Designing a minibinder for an AraC-type arabinose-binding domain

A tryptophan sat on a beta strand of the target, among phenylalanines, leucines and other tryptophans. The target was an AraC-type arabinose-binding/dimerisation domain-containing protein from a marine metagenome, and the binder was a 65-residue design with two helices. All structures and outcomes here were computed, and no affinity was measured.

Target sequence: MIRHHLIFREKSDHLEDNIRVPFNAYLHKILLSDEPILHDHPWNWGTFIISGGYYEHTPEGTFWRAPGSWRTQTSTDLHWLELKDNKPCWTLFWHGARKRTWGFQTDDGWMDYRTFLKNRLESRV

Starting binder: FEEFDFDSDDEDYLDLLRRALEALEAYFRRALREGRLSPEDRRQMERFMRVLRASYARAKRRARQ

Predicted structure:
């Protein structure tokens, strides 16, 4: 569960690079670890850890991300986050304009978040 | 880099913006000194600091009114 504080929203403009994304910035308080399944995002994004920290699980491995970590990611980068000792993690977070749907990397392959959540709701085992 | 708990007593939006800006500026200065910034990272951090400074100034003006 993440608590969002919107800092700034910038609309895209009509420059020669019309796909340039708005700059949306938030102060995030991450309260809970993600479910342990890789997901991606609908936009390119970045994060800077102010306090706390987490283990970032990726297809390439698991990395400790401490306060002072500044990272940028593309919309297709897969991860899930595990908080250290259940301590909240504060970050600065920013993202561009939506450029795709997002989803989960399941045992059956990548699955759109709507399909994944529907399947989960219908799976009562 | 010292951890802070931003829960109940630190949820004042003006104070949160100030602390975020200070943390990013401290990181930026250290990273410059240590030669650890790609040109792309430098540009993004400068943009973010501009955004945070503007947002903090707006929040501060509202708090005075």
């Amino acid at each position: 569960m993440i608590r969002h504080h919107l800092i700034f929203r910038e609309k895209s403009d009509h420059l020669e690079d019309n796909i340039r994304v708005p700059f949306n910035a938030y102060l995030h308080k991450i309260l809970l670890s993600d479910e342990p399944i890789l997901h991606d995002h609908p936009w390119n994004w970045g994060t800077f850890i102010i306090s706390g920290g987490y283990y970032e699980h990726t297809p390439e491995g698991t990395f400790w991300r401490a306060p002072g970590s500044w990272r940028t990611q593309t919309s297709t980068d897969l991860h899930w986050l595990e908080l250290k000792d259940n301590k909240p993690c504060w970050t600065l977070f920013w993202h561009g304009a939506r450029k795709r749907t997002w989803g989960f990397q399941t045992d059956d392959g990548w699955m759109d978040y709507r399909t994944f959540l529907k399947n989960r709701l219908e799976s009562r085992v | 880099f010292e951890e802070f708990d931003f829960d109940s007593d630190d949820e004042d939006y003006l104070d949160l913006l100030r602390r975020a800006l200070e943390a990013l500026e401290a990181y930026f200065r250290r990273a410059l000194r240590e030669g650890r910034l790609s040109p792309e990272d430098r540009r993004q951090m400068e943009r973010f600091m501009r955004v945070l400074r503007a947002s903090y100034a707006r929040a501060k003006r509202r708090a005075r009114q």

That tryptophan was W70. In the starting model, the binder's L24 and Y27 met it from the first helix, and Q44, M45 and F48 from the second. Each variant was built on the current lead, the best design up to that point, and compared with it.

1. With F1->L and M45->K, binding was expected to decrease relative to the starting design. The binder's F1 had rested against target P67, and M45 against W70. Neither replacement kept a steady contact, and the pose shifted. Losing nonpolar contact was a plausible cost, though either mutation could have been responsible.

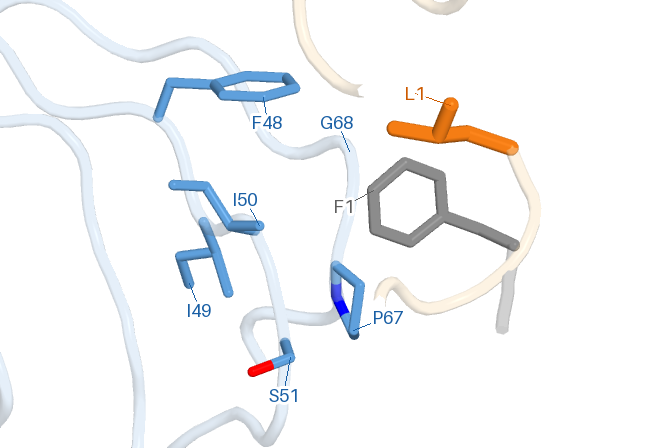
F1->L near target P67, with the old side chain in gray, the new one in orange and target residues in blue. Only one of the repeated predictions is pictured each time, with dashes for its possible hydrogen bonds; a bond that most other predictions lack is treated as absent in the text.

2. A23->N with F48->L gave a predicted tighter binder, which became the current lead. Binder A23 had only grazed the target, whereas asparagine lay against target F48 and hydrogen-bonded to the backbone of I50. The binder's new L48 gave up target A25 but kept F23, W70, L92 and W94. The new polar contact or the smaller side chain may have let the helices settle better.

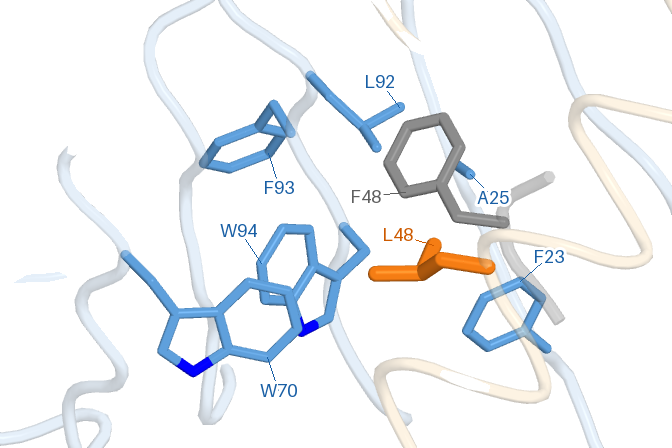
F48->L among target F23, A25, W70, L92 and W94.

3. Once M45->Q and R58->I were in the sequence, predicted affinity was far lower. Glutamine still touched target W70, but the neighbouring binder Q44 no longer did. Isoleucine lost R58's faint contacts with target F8 and E10. These modest changes did not fully explain the drop.

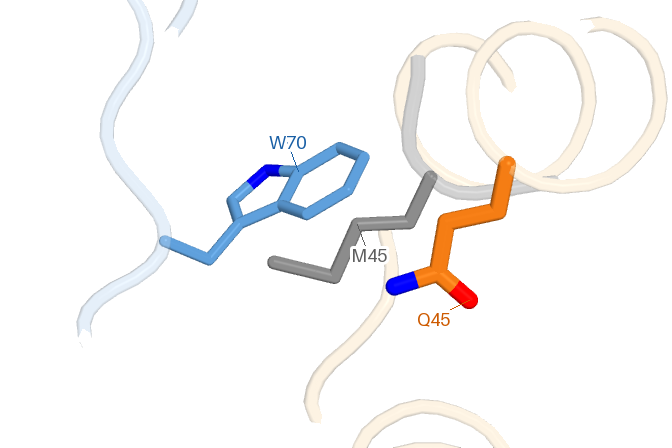
M45->Q beside target W70.

4. The variant with E3->N, Y13->F and M45->R had a much looser modelled grip. Binder position 3 had no steady contact before or after, and F13 kept target L27 while adding H4. Arginine at 45 lost W70, as lysine had, suggesting that a long, charged side chain suited that spot poorly. The pose also moved, taking binder L16 off target I50.

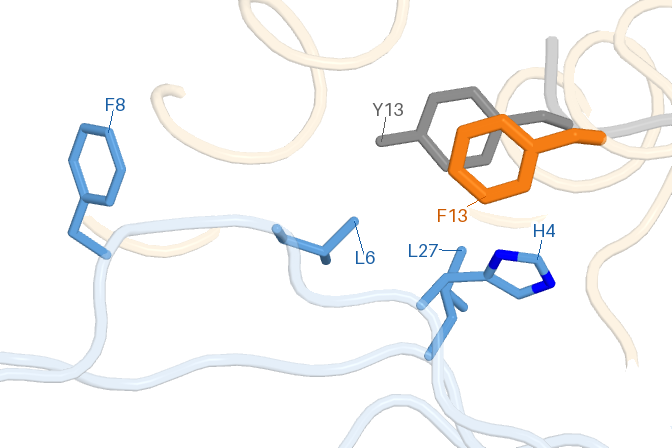
Y13->F near target H4 and L27.

5. Next came E3->Q and L17->I, which left predicted binding about unchanged. Glutamine brushed target F8, where glutamate had made no steady contact, while isoleucine reached target L27 less well than leucine had. The changes may have been minor or may have offset each other, and neither was kept.

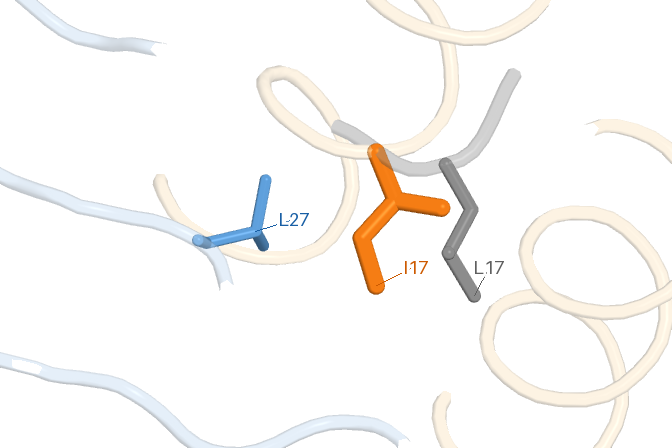
L17->I beside target L27.

6. With D41->F, binding was expected to fall sharply. The binder's aspartate had just reached target W70 and T72, and with phenylalanine the complex could not be modelled reliably. An aromatic ring might seem a natural partner for tryptophan, but this position perhaps lacked room for one.

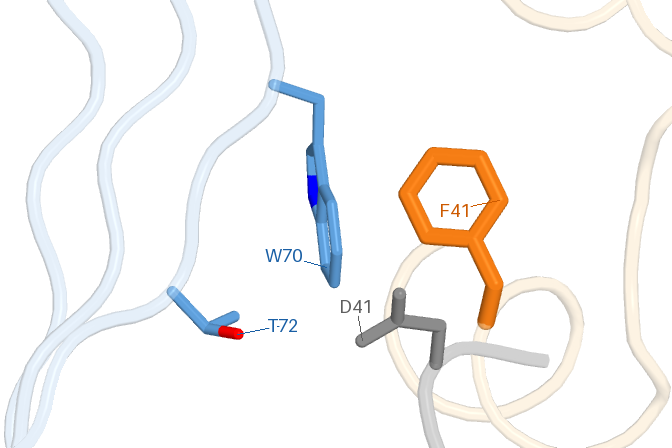
D41->F near target W70 and T72.

7. D5->N, A20->E and Q44->K together gave a far looser predicted binder. In the current lead, D5's backbone had hydrogen-bonded to target H4, A20 had sat against I50, and Q44 against W70 and W94. The variant had no dependable pose. Placing charges against nonpolar surface was a likely cost, since charged groups resist leaving water.

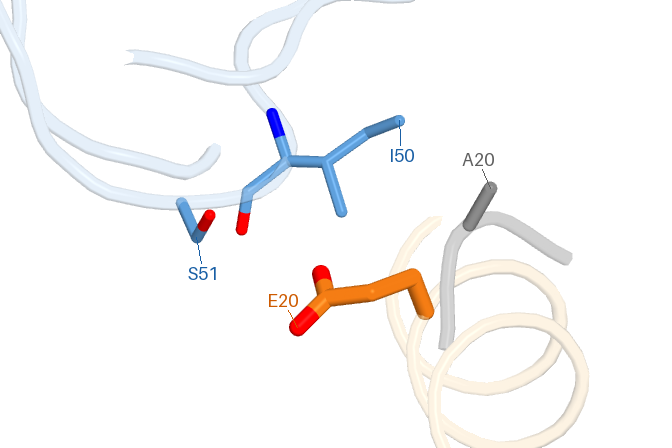
A20->E near target I50 and S51, with the variant laid onto the earlier design's pose.

8. Once V51->I was in place, predicted affinity was higher, and this variant became the current lead. The binder's valine had contacted target F8, while isoleucine reached I7, F8 and F23. One extra carbon apparently filled this hydrophobic patch better. The gain came even though the pose shifted and binder N23 lost its hydrogen bond to target I50.

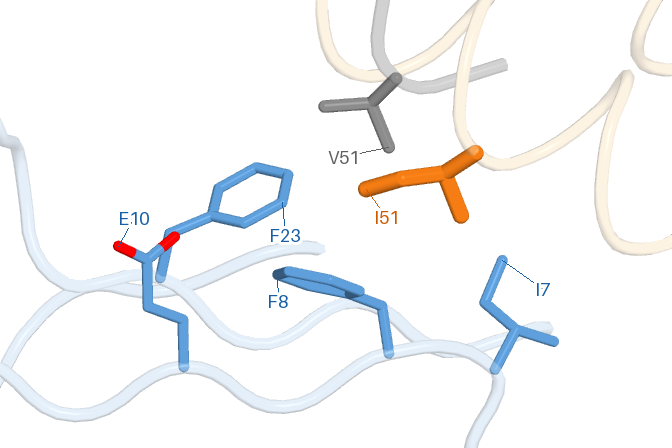
V51->I among target I7, F8 and F23.

9. The modelled grip of the variant with F4->M, L24->A and R47->H was much looser. Methionine skimmed target R3, H4 and H5, where F4 had no steady partner, and histidine kept arginine's contact with F23. Alanine at 24 still touched target F48 but lost W70, and binder Q44 came away from F23, W70 and W94. Shortening L24 may have undermined the central packing.

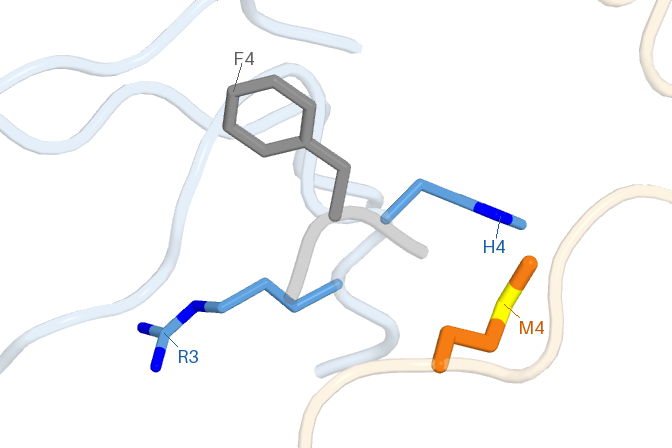
F4->M near target R3 and H4, with the old binder laid onto the new pose.

10. Then came R19->L and L48->A, which badly hurt predicted binding. The binder's R19 had been at the fringe of target I50 and S51, whereas L48 had nestled against W70, L92 and W94. No reliable pose emerged. A cavity left by alanine was the likelier cause, although the mutations were not tested separately.

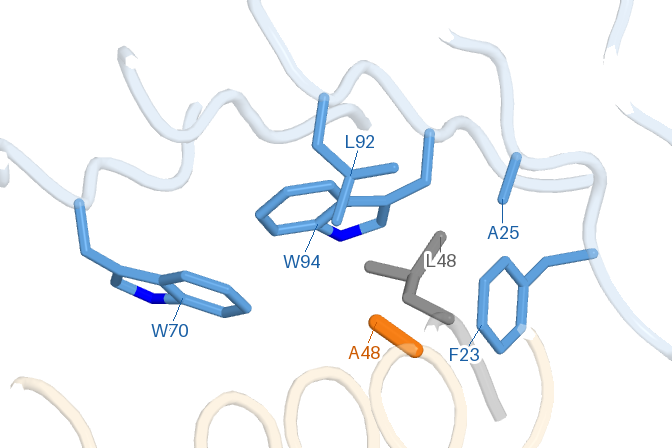
L48->A facing target W70, L92 and W94.

11. With Y27->F and Q44->M, binding was expected to increase, and both were carried forward. Each kept its partners, target F48 and W70 for binder position 27, and F23, W70 and W94 for position 44. Removing a hydroxyl and an amide probably made these contacts with aromatic rings more favorable. As the pose adjusted, binder N23 regained its hydrogen bond and D41 moved against W70.

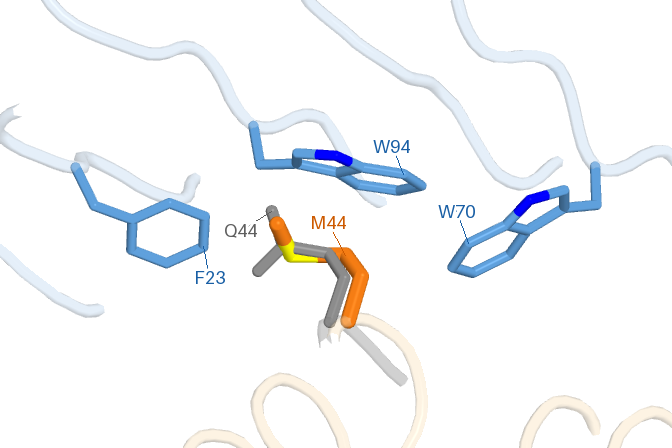
Q44->M beside target F23, W70 and W94.

12. A20->Q with R58->Q yielded a much looser predicted binder. Glutamine at 20 kept target I50 and added L27, but binder N23 lost its bond to the I50 backbone. Q58 lost arginine's light touch on target I7. As with glutamate earlier, a larger polar residue at 20 may have crowded a spot suited to alanine.

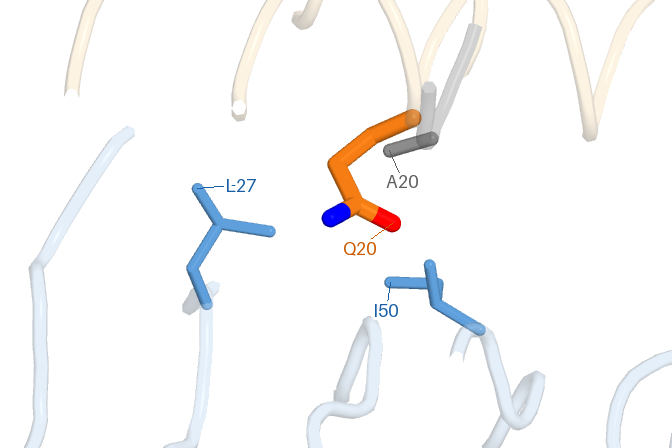
A20->Q beside target L27 and I50.

13. Once I51->K and R58->Y were introduced, predicted affinity was far lower. Lysine kept target F8 but lost I7 and F23, and binder L52 parted from target L92. Tyrosine, unlike R58, did not hold even a faint contact with I7. Lysine probably covered the hydrophobic patch poorly, though replacing R58 may also have contributed.

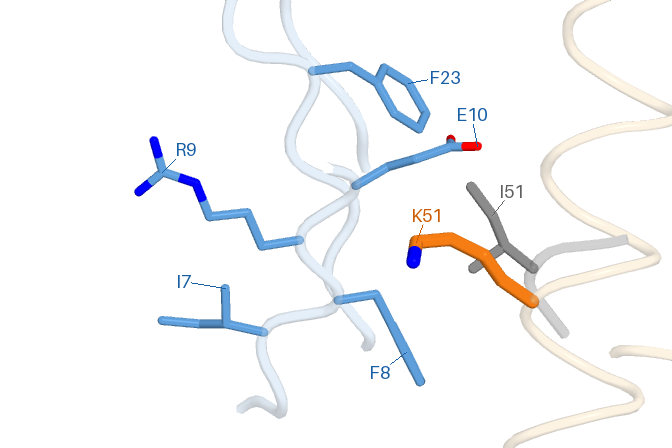
I51->K near target I7, F8 and F23.

14. The variant with D5->S and F6->Y had about the same modelled grip as the current lead. Neither original binder residue had a steady contact. Serine now grazed target H5 and tyrosine leaned on it, but these peripheral contacts seemed to add little, and the mutations were dropped.

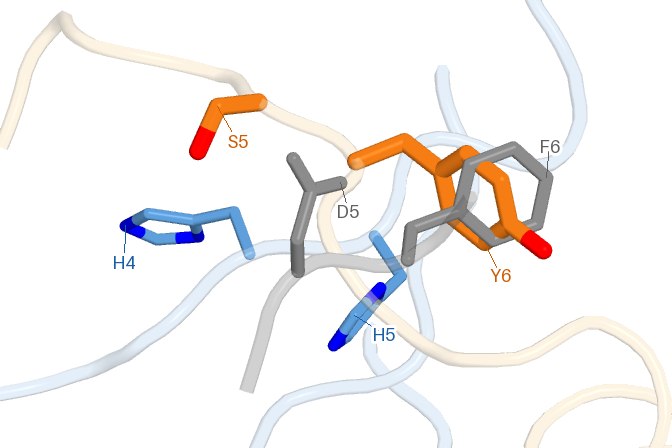
F6->Y and D5->S near target H4 and H5, with the old binder laid onto the new pose.

15. Next were D12->E, Y13->L and L16->V, which helped predicted binding and gave a new current lead. Binder D12 had lacked a steady partner, but the longer glutamate formed a salt bridge with target K29 and both lay against and hydrogen-bonded to W90. L13 lost target H5 and only skimmed L27, while V16 kept L27, I50 and W90. Glutamate's reach was the most evident explanation, though it was never isolated.

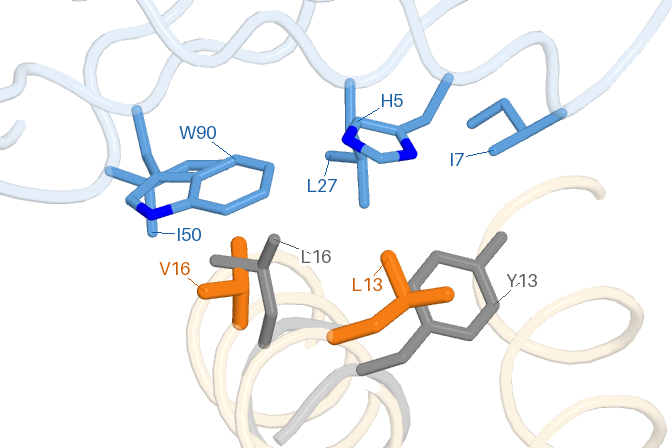
L16->V and Y13->L near target H5, L27, I50 and W90.

16. With D41->Q, M45->A and R47->L, binding was expected to decrease. Q41 stayed at the margin of target W70 and left T72, and A45 still touched W70. Leucine kept target F23 but could not replace R47's salt bridge with E10, and binder I51 slipped off target F8. Either loss could have contributed.

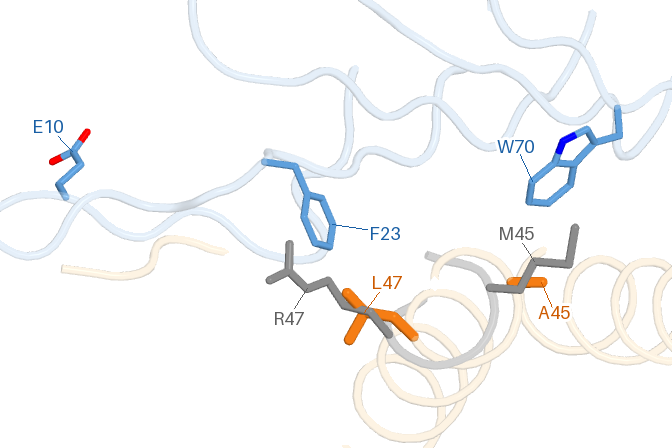
R47->L and M45->A near target E10, F23 and W70.

The best design overall was variant 15, which carried A23->N, F48->L, V51->I, Y27->F, Q44->M, D12->E, Y13->L and L16->V. It was predicted to bind far better than the start, with a confidently modelled interface.

Final binder: FEEFDFDSDDEELLDVLRRALENLEAFFRRALREGRLSPEDRRMMERLMRILRASYARAKRRARQ

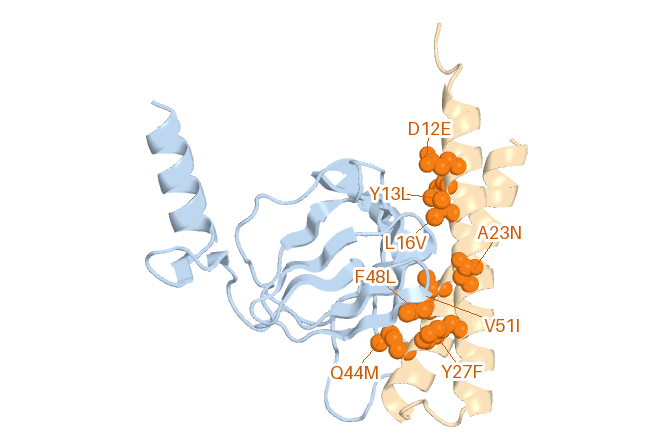
The final complex, with the target in pale blue, the binder in pale orange and side chains that differ from the start as orange spheres.

The predictions favored a hydrophobic core around target W70, supplied by binder L24, F27, M44, M45 and L48, with L48 and L52 covering target L92. Isoleucine at binder position 51, the one gain traced to a single mutation, suited target I7, F8 and F23. Compact V16 and A20 lay against target I50, and N23 against target F48. At the edges, the favored design paired binder E12 with target K29 and W90, R47 with E10, and R58 with the backbone of I7.

The predictions disfavored phenylalanine at binder position 41. With less certainty, because these mutations came in combinations, they also argued against charges at 20, 44, 45 or 51, glutamine at 20 or 45, alanine at 24 or 48, and replacing R47 or R58.